An aspartate sits on a strand beside greasy loops in the target, a bacterial DUF1499 domain-containing protein, giving this largely hydrophobic site a negative charge.

Target sequence: MPIFSFSGQRPKTLGITDGKLAACPDSPNCVSSQASDTAHHVAAMTYGGSSAEALAKLKQVIEAMEETHLITETDDYLHAEFTSKLMGFVDDLECYLPPEKSIIHIRSASRLGQSDLGANRTRVEELRKRFNQLN

Starting minibinder: DKEIIKFLVRIIAESKDVEIKLEALRMMAYILLEEKDEDAESYLKELYRFVRYLEEENPSYPEEEFEEVEELIEELLEEFEQ

Computed backbone of the complex, before any changes:
């Protein structure tokens, strides 16, 4: 059995539907900039310049973060998996750049269980920090 | 030792016995603390997430058995607050 047997299956809800990332489930192991409730909400990111430049910058930051694997990249969307080293828990990070708005919507969610010990929120805030520091 | 940790993860993955899984988790926690490598705190947090997951998947198993392992890992994590 591989050490990563607890990874779960890649969710079918990933991606953009009608200009939105998927809603968070009731469990606390999900954060989203499009969520309206305090428990799941994180701030969206903002950028200057073109969306293409912002996307390239996002990709650079995400790929520099540990234990990442970029899964999907389009003109306005990124999906990356973050896999824990020991148990193989997978968290899915999604970024969506709506047209003409200079904002980046974010969702980060665990595949298994209920509790993430704040991992998804911490990941989003680390992403924001690195993104804002990179010129 | 990495080989012992891999063995214990395999026991956790393959065993159907919650008691055996909890004993393996307890053993891993002590090994991680003793070795104190730079990833030890992160790994202990992964073990804590997994004990919580195991509890969620086994609601009829005695709650205090999970709580004992959770408390152990919490105590070990305090070693990294210094």
């Amino acid at each position: 059995m591989p050490i990563f047997s607890f990874s779960g299956q890649r969710p079918k809800t990933l991606g953009i539907t009608d200009g939105k990332l998927a809603a968070c489930p009731d469990s606390p192991n999900c954060v989203s900039s499009q969520a309206s409730d305090t428990a799941h909400h994180v701030a969206a990111m903002t950028y200057g310049g073109s969306s293409a430049e912002a996307l390239a910058k996002l990709k650079q930051v995400i790929e520099a973060m540990e234990e990442t694997h970029l899964i999907t990249e389009t003109d306005d969307y990124l999906h990356a998996e973050f896999t824990s080293k020991l148990m193989g828990f997978v968290d899915d990070l999604e970024c969506y750049l709506p047209p003409e708005k200079s904002i980046i919507h974010i969702r980060s969610a665990s595949r298994l269980g209920q509790s993430d010990l704040g991992a998804n929120r911490t990941r989003v805030e680390e992403l924001r920090k690195r993104f804002n520091q990179l010129n | 030792d990495k080989e012992i940790i891999k063995f214990l993860v395999r026991i956790i993955a393959e065993s159907k016995d919650v008691e055996i899984k909890l004993e393996a988790l307890r053993m891993m926690a002590y090994i991680l603390l003793e070795e104190k490598d730079e990833d030890a705190e992160s790994y202990l947090k992964e073990l804590y997430r997994f004990v919580r997951y195991l509890e969620e998947e086994n609601p009829s198993y005695p709650e205090e058995e999970f709580e004992e392992v959770e408390e152990l890992i919490e105590e070990l994590l305090e070693e990294f607050e210094q």

That aspartate, target Asp91, forms a salt bridge with binder Arg49 on helix 3, the helix that supplies most of the starting interface. All structures and outcomes here are computed rather than measured, with each effect drawn from a comparison of predicted interfaces. Residues belong to the binder unless identified as the target's.

## Variant 1

Is Y43F/Y48L/R52Y predicted to be beneficial, detrimental or neutral? Beneficial, and it replaces the start as the running best. On helix 3, Phe43 still meets target Lys85 and Leu86, and Leu48 still meets target Leu117. Arg52 only grazed target Ser115, whereas Tyr52 lies against target Ser115 and Leu117. Better hydrophobic coverage may help, though no substitution is isolated.

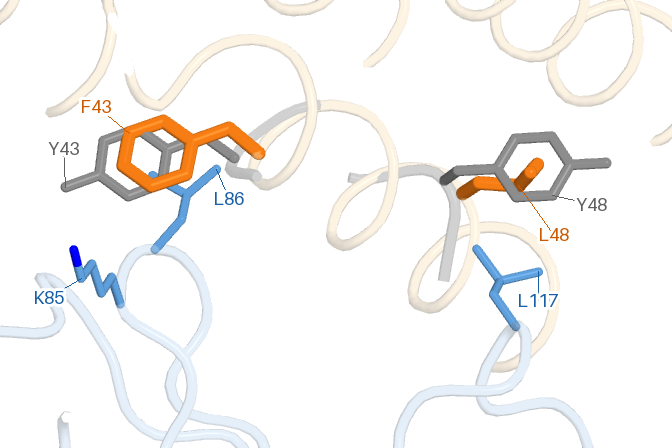
Y43F/Y48L, with old side chains gray and new ones orange, beside target Lys85, Leu86 and Leu117 in blue. The close-ups each come from a single predicted structure, whose polar contacts are dashed; the text follows the consensus of the predictions, so the two can differ.

## Variant 2

Would D39V/E46K/L48I be expected to bind less well than the running best? Yes, far less well, and no reliable pose emerges. Asp39 had paired with target Lys85, while Glu46 hydrogen-bonded to target Ser84 and the backbone of target Lys85, Leu86 and Met87. Lysine cannot accept such bonds, a plausible cause.

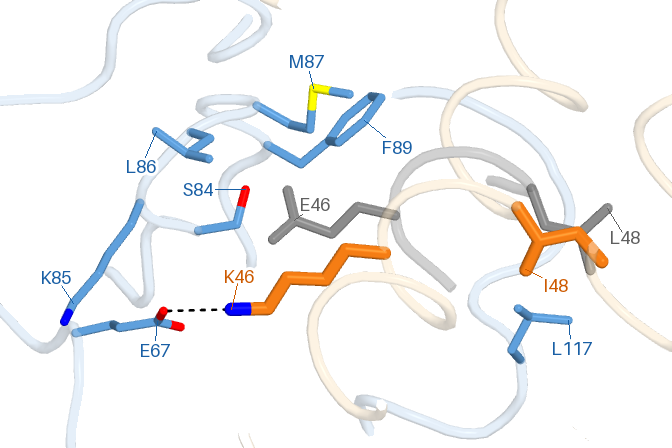
E46K/L48I with target Ser84, Lys85, Leu86, Met87 and Leu117.

## Variant 3

Is M28Y/I31A/K45L likely to make the binder stickier? Yes, it is predicted to be stickier and becomes the running best. On helix 2, Met28 made no lasting contact, but Tyr28 reaches target Phe4 and Leu86. Ile12 also gains target Phe4, although Lys6 leaves target Ile3 and Tyr52 leaves target Ser115. Ala31 stays off the interface and Leu45 remains marginal, so the new ring spanning hydrophobic loops is the likeliest explanation.

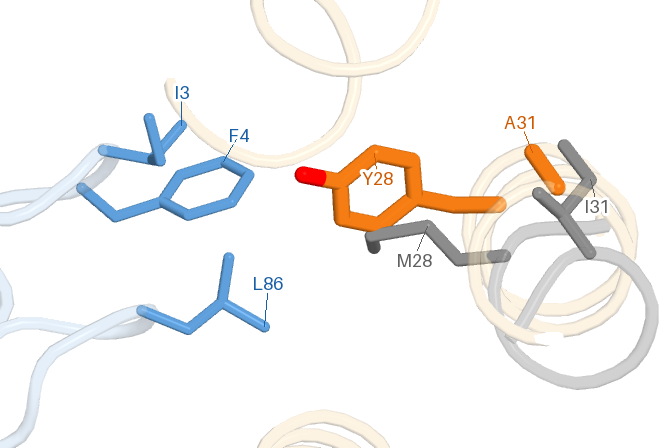
M28Y/I31A with target Ile3, Phe4 and Leu86.

## Variant 4

Is I12V/E46A/R49V predicted to strengthen or weaken binding? To weaken it greatly, leaving the binder's placement uncertain. Alanine cannot reproduce the hydrogen bonds of Glu46, nor valine the links from Arg49 to target Asp91 and Ser110. Either loss could be responsible.

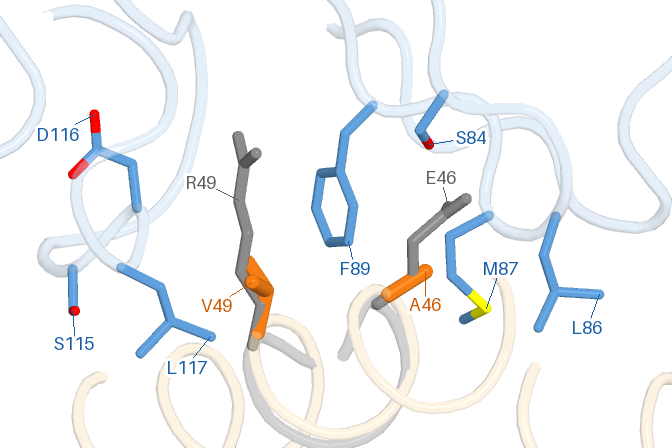
E46A/R49V with target Ser84, Leu86, Phe89 and Asp116.

## Variant 5

Following E23D/D39Y/E56D, how does the binder compare with the running best? It is predicted to bind comparably and is not kept. Position 39 trades its salt bridge with target Lys85 for simple packing, suggesting that the charge is dispensable. The shorter Asp56 loses target Gly113 but retains the hydrogen bond to the backbone of target Gln114. Asp23 is off the interface.

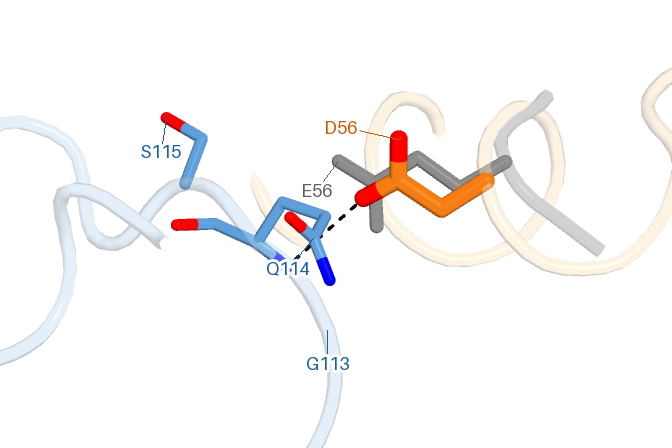
E56D with target Gly113, Gln114 and Ser115.

## Variant 6

Does D39Y/E56D/E74R strengthen the binder's modelled hold? No, it stays roughly level, and the running best stands. Tyr39 and Asp56 behave as before, and Tyr53 slips off target Gly113. The charge reversal at position 74, on helix 4, makes no lasting target contact.

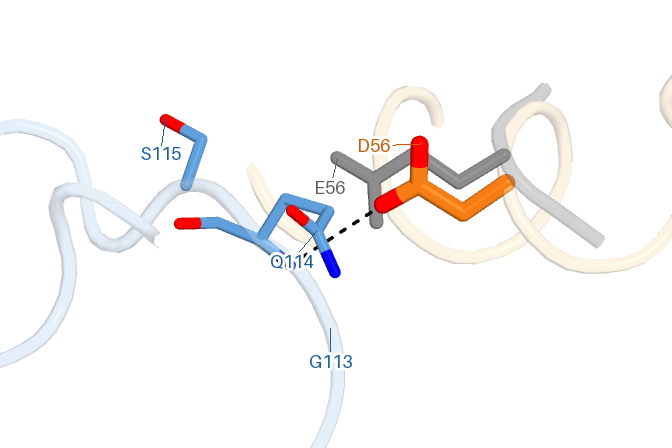
E56D beside target Gly113, Gln114 and Ser115.

## Variant 7

Is the computed effect of V9I/E56D/F80V beneficial, detrimental or neutral? Neutral, so nothing carries forward. On helix 1, Ile9 touches target Ile3 and Phe4 just as valine did. Asp56 again keeps its hydrogen bond, and position 80 lies outside the interface.

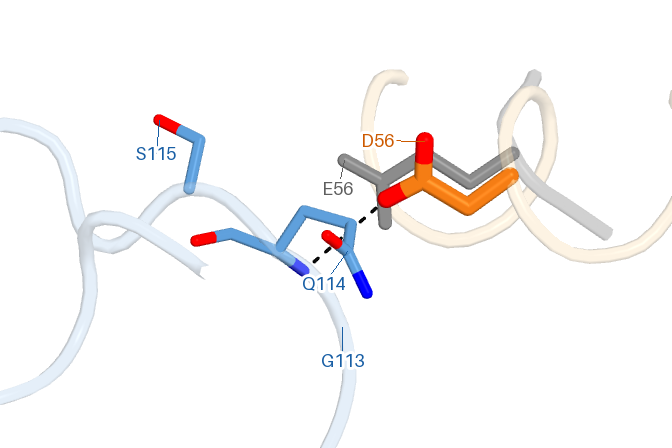
E56D near target Gly113, Gln114 and Ser115.

## Variant 8

Would F43Y/L48E/E56K be expected to bind less well than the running best? Yes, much less well. Tyr43 keeps the same partners, but Glu48 sets a charge against hydrophobic target Leu117, and Lys56 loses the bond to the backbone of target Gln114. Both may contribute.

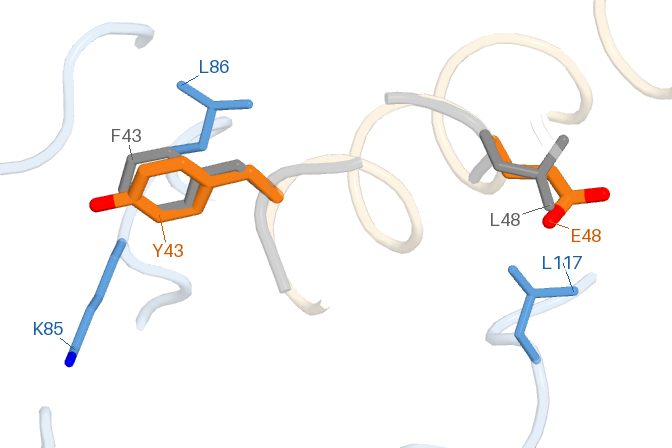
F43Y/L48E with target Lys85, Leu86 and Leu117.

## Variant 9

Is V9I/L47Y/L48V likely to make the binder stickier? No, it is predicted to be far less sticky, with no dependable pose to explain why. Since variant 7 tolerates Ile9, suspicion falls on Tyr47 crowding target Leu86 or the shorter Val48 covering target Leu117 poorly.

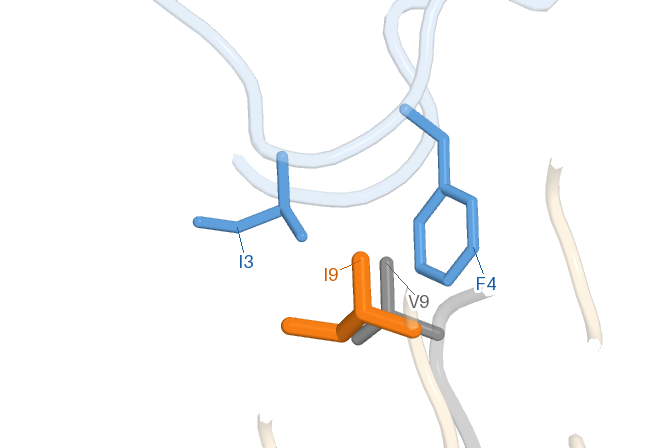
V9I, laid onto the earlier design's pose, with target Ile3 and Phe4.

## Variant 10

Is L45A/F50T/E56T predicted to strengthen or weaken binding? To weaken it sharply. Phe50 nestled among target Phe6, Met87 and Phe89, and the small, polar Thr50 no longer reaches the methionine. Thr56 drops its hydrogen bond, while Val9, Ile12 and Tyr28 all lose target Phe4. An underfilled hydrophobic patch is a reasonable inference.

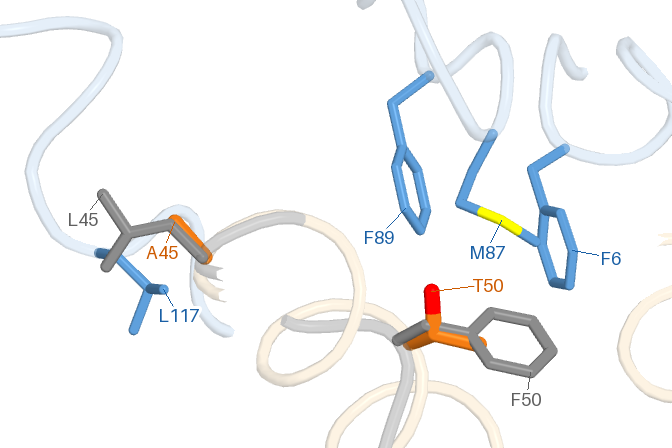
L45A/F50T with target Phe6, Met87, Phe89 and Leu117.

## Variant 11

Following F43Y/L47E/L48V, how does predicted binding compare with the running best? It is far worse. Tyr43 and Val48 keep their partners, but Glu47 abandons target Leu86, and Ile12 and Tyr28 lose target Phe4. A carboxylate probably suits this greasy spot poorly.

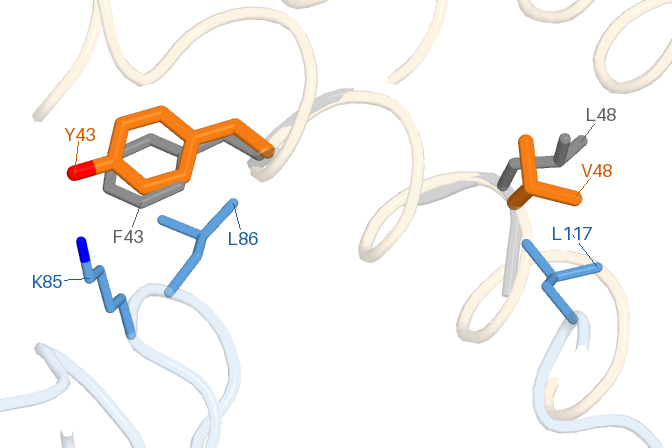
F43Y/L48V with target Lys85, Leu86 and Leu117.

## Variant 12

Does A13G/L32M/E56L strengthen the modelled hold? No, it becomes much weaker. Gly13 only brushes target Phe4, where alanine sat snugly, and glycine may also loosen helix 1. Met32 loses a faint contact with target Leu86, and Tyr28 leaves target Phe4. Leu56 still touches target Gly113 and Gln114, but its side chain cannot hydrogen-bond.

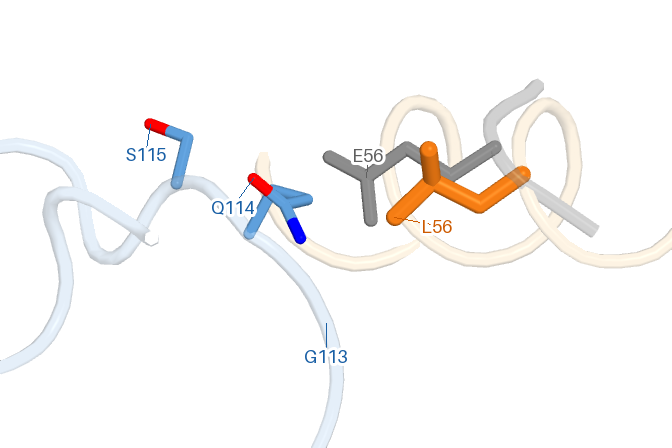
E56L with target Gly113, Gln114 and Ser115.

## Variant 13

Is Y28L/L45V/R49H likely to make the binder stickier? No, the prediction is far less sticky. Leu28 reaches neither target Phe4 nor target Leu86, and His49 gives up target Asp91, Ser110 and Phe89. Both side chains seem too short for their roles, while Val45 remains marginal.

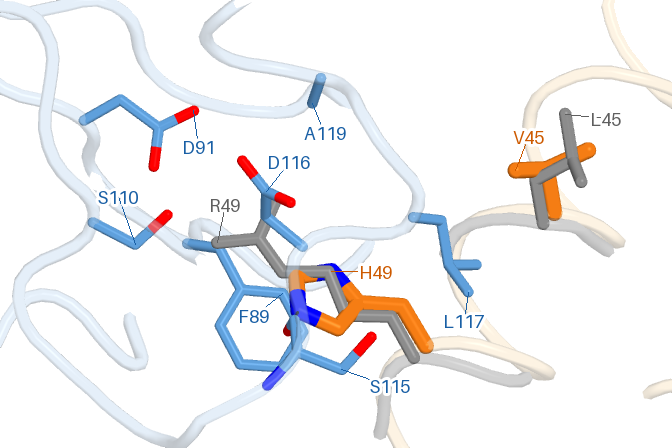
L45V/R49H with target Phe89, Asp91, Ser110 and Leu117.

## Variant 14

Is I12F/F43L/E46D predicted to strengthen or weaken binding? To weaken it greatly, even though Phe12 adds a contact with target Met87. Leu43 loses target Lys85, Asp46 misses that residue's backbone, and Tyr28 leaves target Phe4. Position 46 may need glutamate's reach as well as its charge.

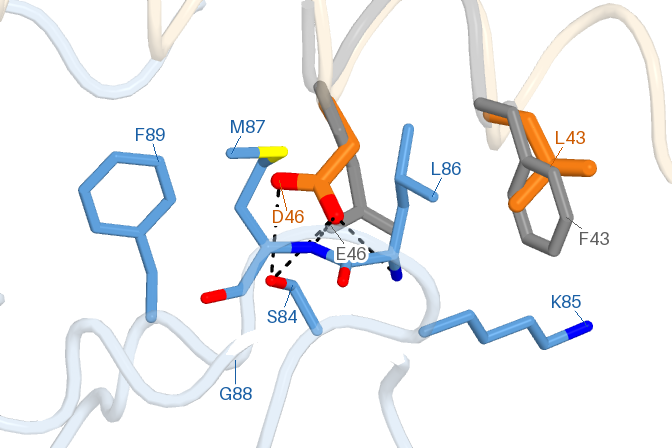
F43L/E46D with target Ser84, Lys85, Leu86 and Met87.

## Variant 15

Following I12T/F43L/R49M, how does the binder compare with the running best? It is predicted to bind far worse and cannot be placed reliably. Methionine lacks the charge that paired Arg49 with target Asp91, and the smaller Thr12 and Leu43 may thin the hydrophobic contact.

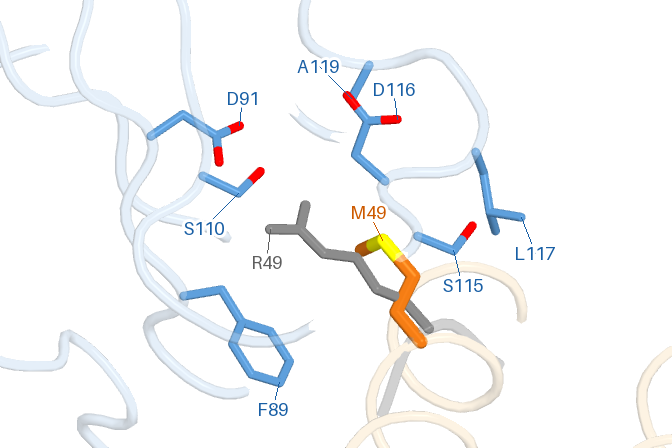
R49M with target Phe89, Asp91, Ser110 and Asp116.

## Variant 16

Does L48A/R49Y/Y53K strengthen the computed hold? No, it weakens severely. Tyr49 finds a hydrogen bond to the backbone of target Asp116 but forfeits target Asp91 and Ser110. Ala48 falls short of target Leu117, and Lys53 swaps ring packing against target Leu112 for a backbone bond. The new bonds apparently fail to repay the losses.

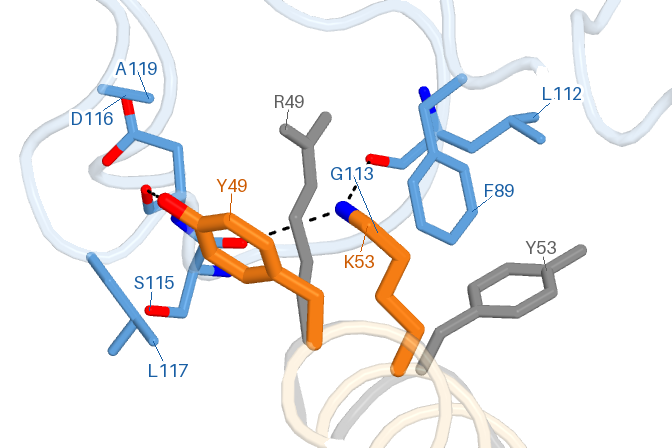
R49Y/Y53K with target Phe89, Leu112, Gly113 and Asp116.

## Variant 17

Is L45M/E46I/F50M predicted to be beneficial, detrimental or neutral? Strongly detrimental. Met45 settles against target Leu117 and Met50 keeps the partners of Phe50, but Ile46 offers only packing where glutamate made hydrogen bonds. Ile12 and Tyr28 also lose target Phe4, and Asp39 its salt bridge. Greasy contact seems a poor replacement for the polar network at position 46.

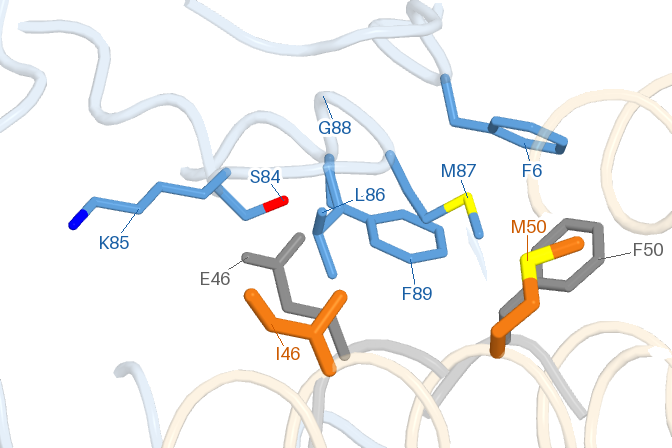
E46I/F50M with target Phe6, Ser84, Leu86, Met87 and Phe89.

## What this target wants

The best design overall is variant 3, which carries M28Y/I31A/Y43F/K45L/Y48L/R52Y. It is predicted to bind far better than the start, with a confidently modelled interface.

Final sequence: DKEIIKFLVRIIAESKDVEIKLEALRMYAYALLEEKDEDAESFLLELLRFVYYLEEENPSYPEEEFEEVEELIEELLEEFEQ

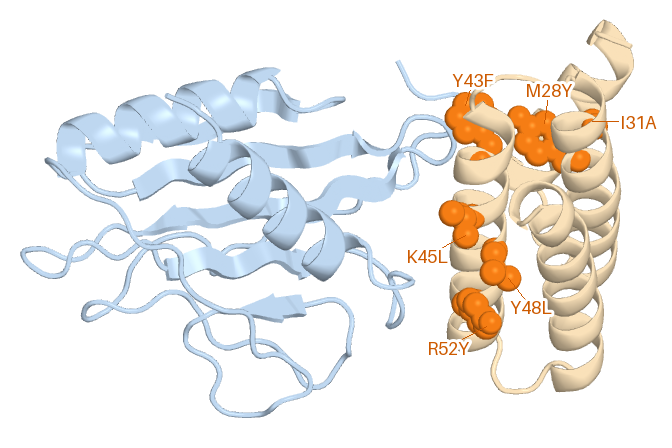
The final complex, with the target pale blue, the binder pale orange and side chains that differ from the start as orange spheres.

The predictions favor polar anchors on helix 3: Glu46 for target Ser84 and the adjoining loop backbone, and Arg49 for target Asp91 and Ser110. At position 56, either glutamate or aspartate can bond to the backbone of target Gln114.

Around these anchors they favor hydrophobic and aromatic side chains. Phe50 sits among target Phe6, Met87 and Phe89, Phe43 and Leu47 cover target Leu86, Leu48 and Tyr52 cover target Leu117, and Tyr53 meets target Leu112. Tyr28 joins Val9, Ile12 and Ala13 around target Phe4. Position 39 tolerates tyrosine, and position 9 isoleucine.

Because the substitutions come in groups, each residue's role is an inference. Still, the predictions argue against shortening or neutralizing Glu46 and Arg49, removing the carboxylate at 56, placing charges at 47 or 48, and shrinking the rings at 28, 43 and 50.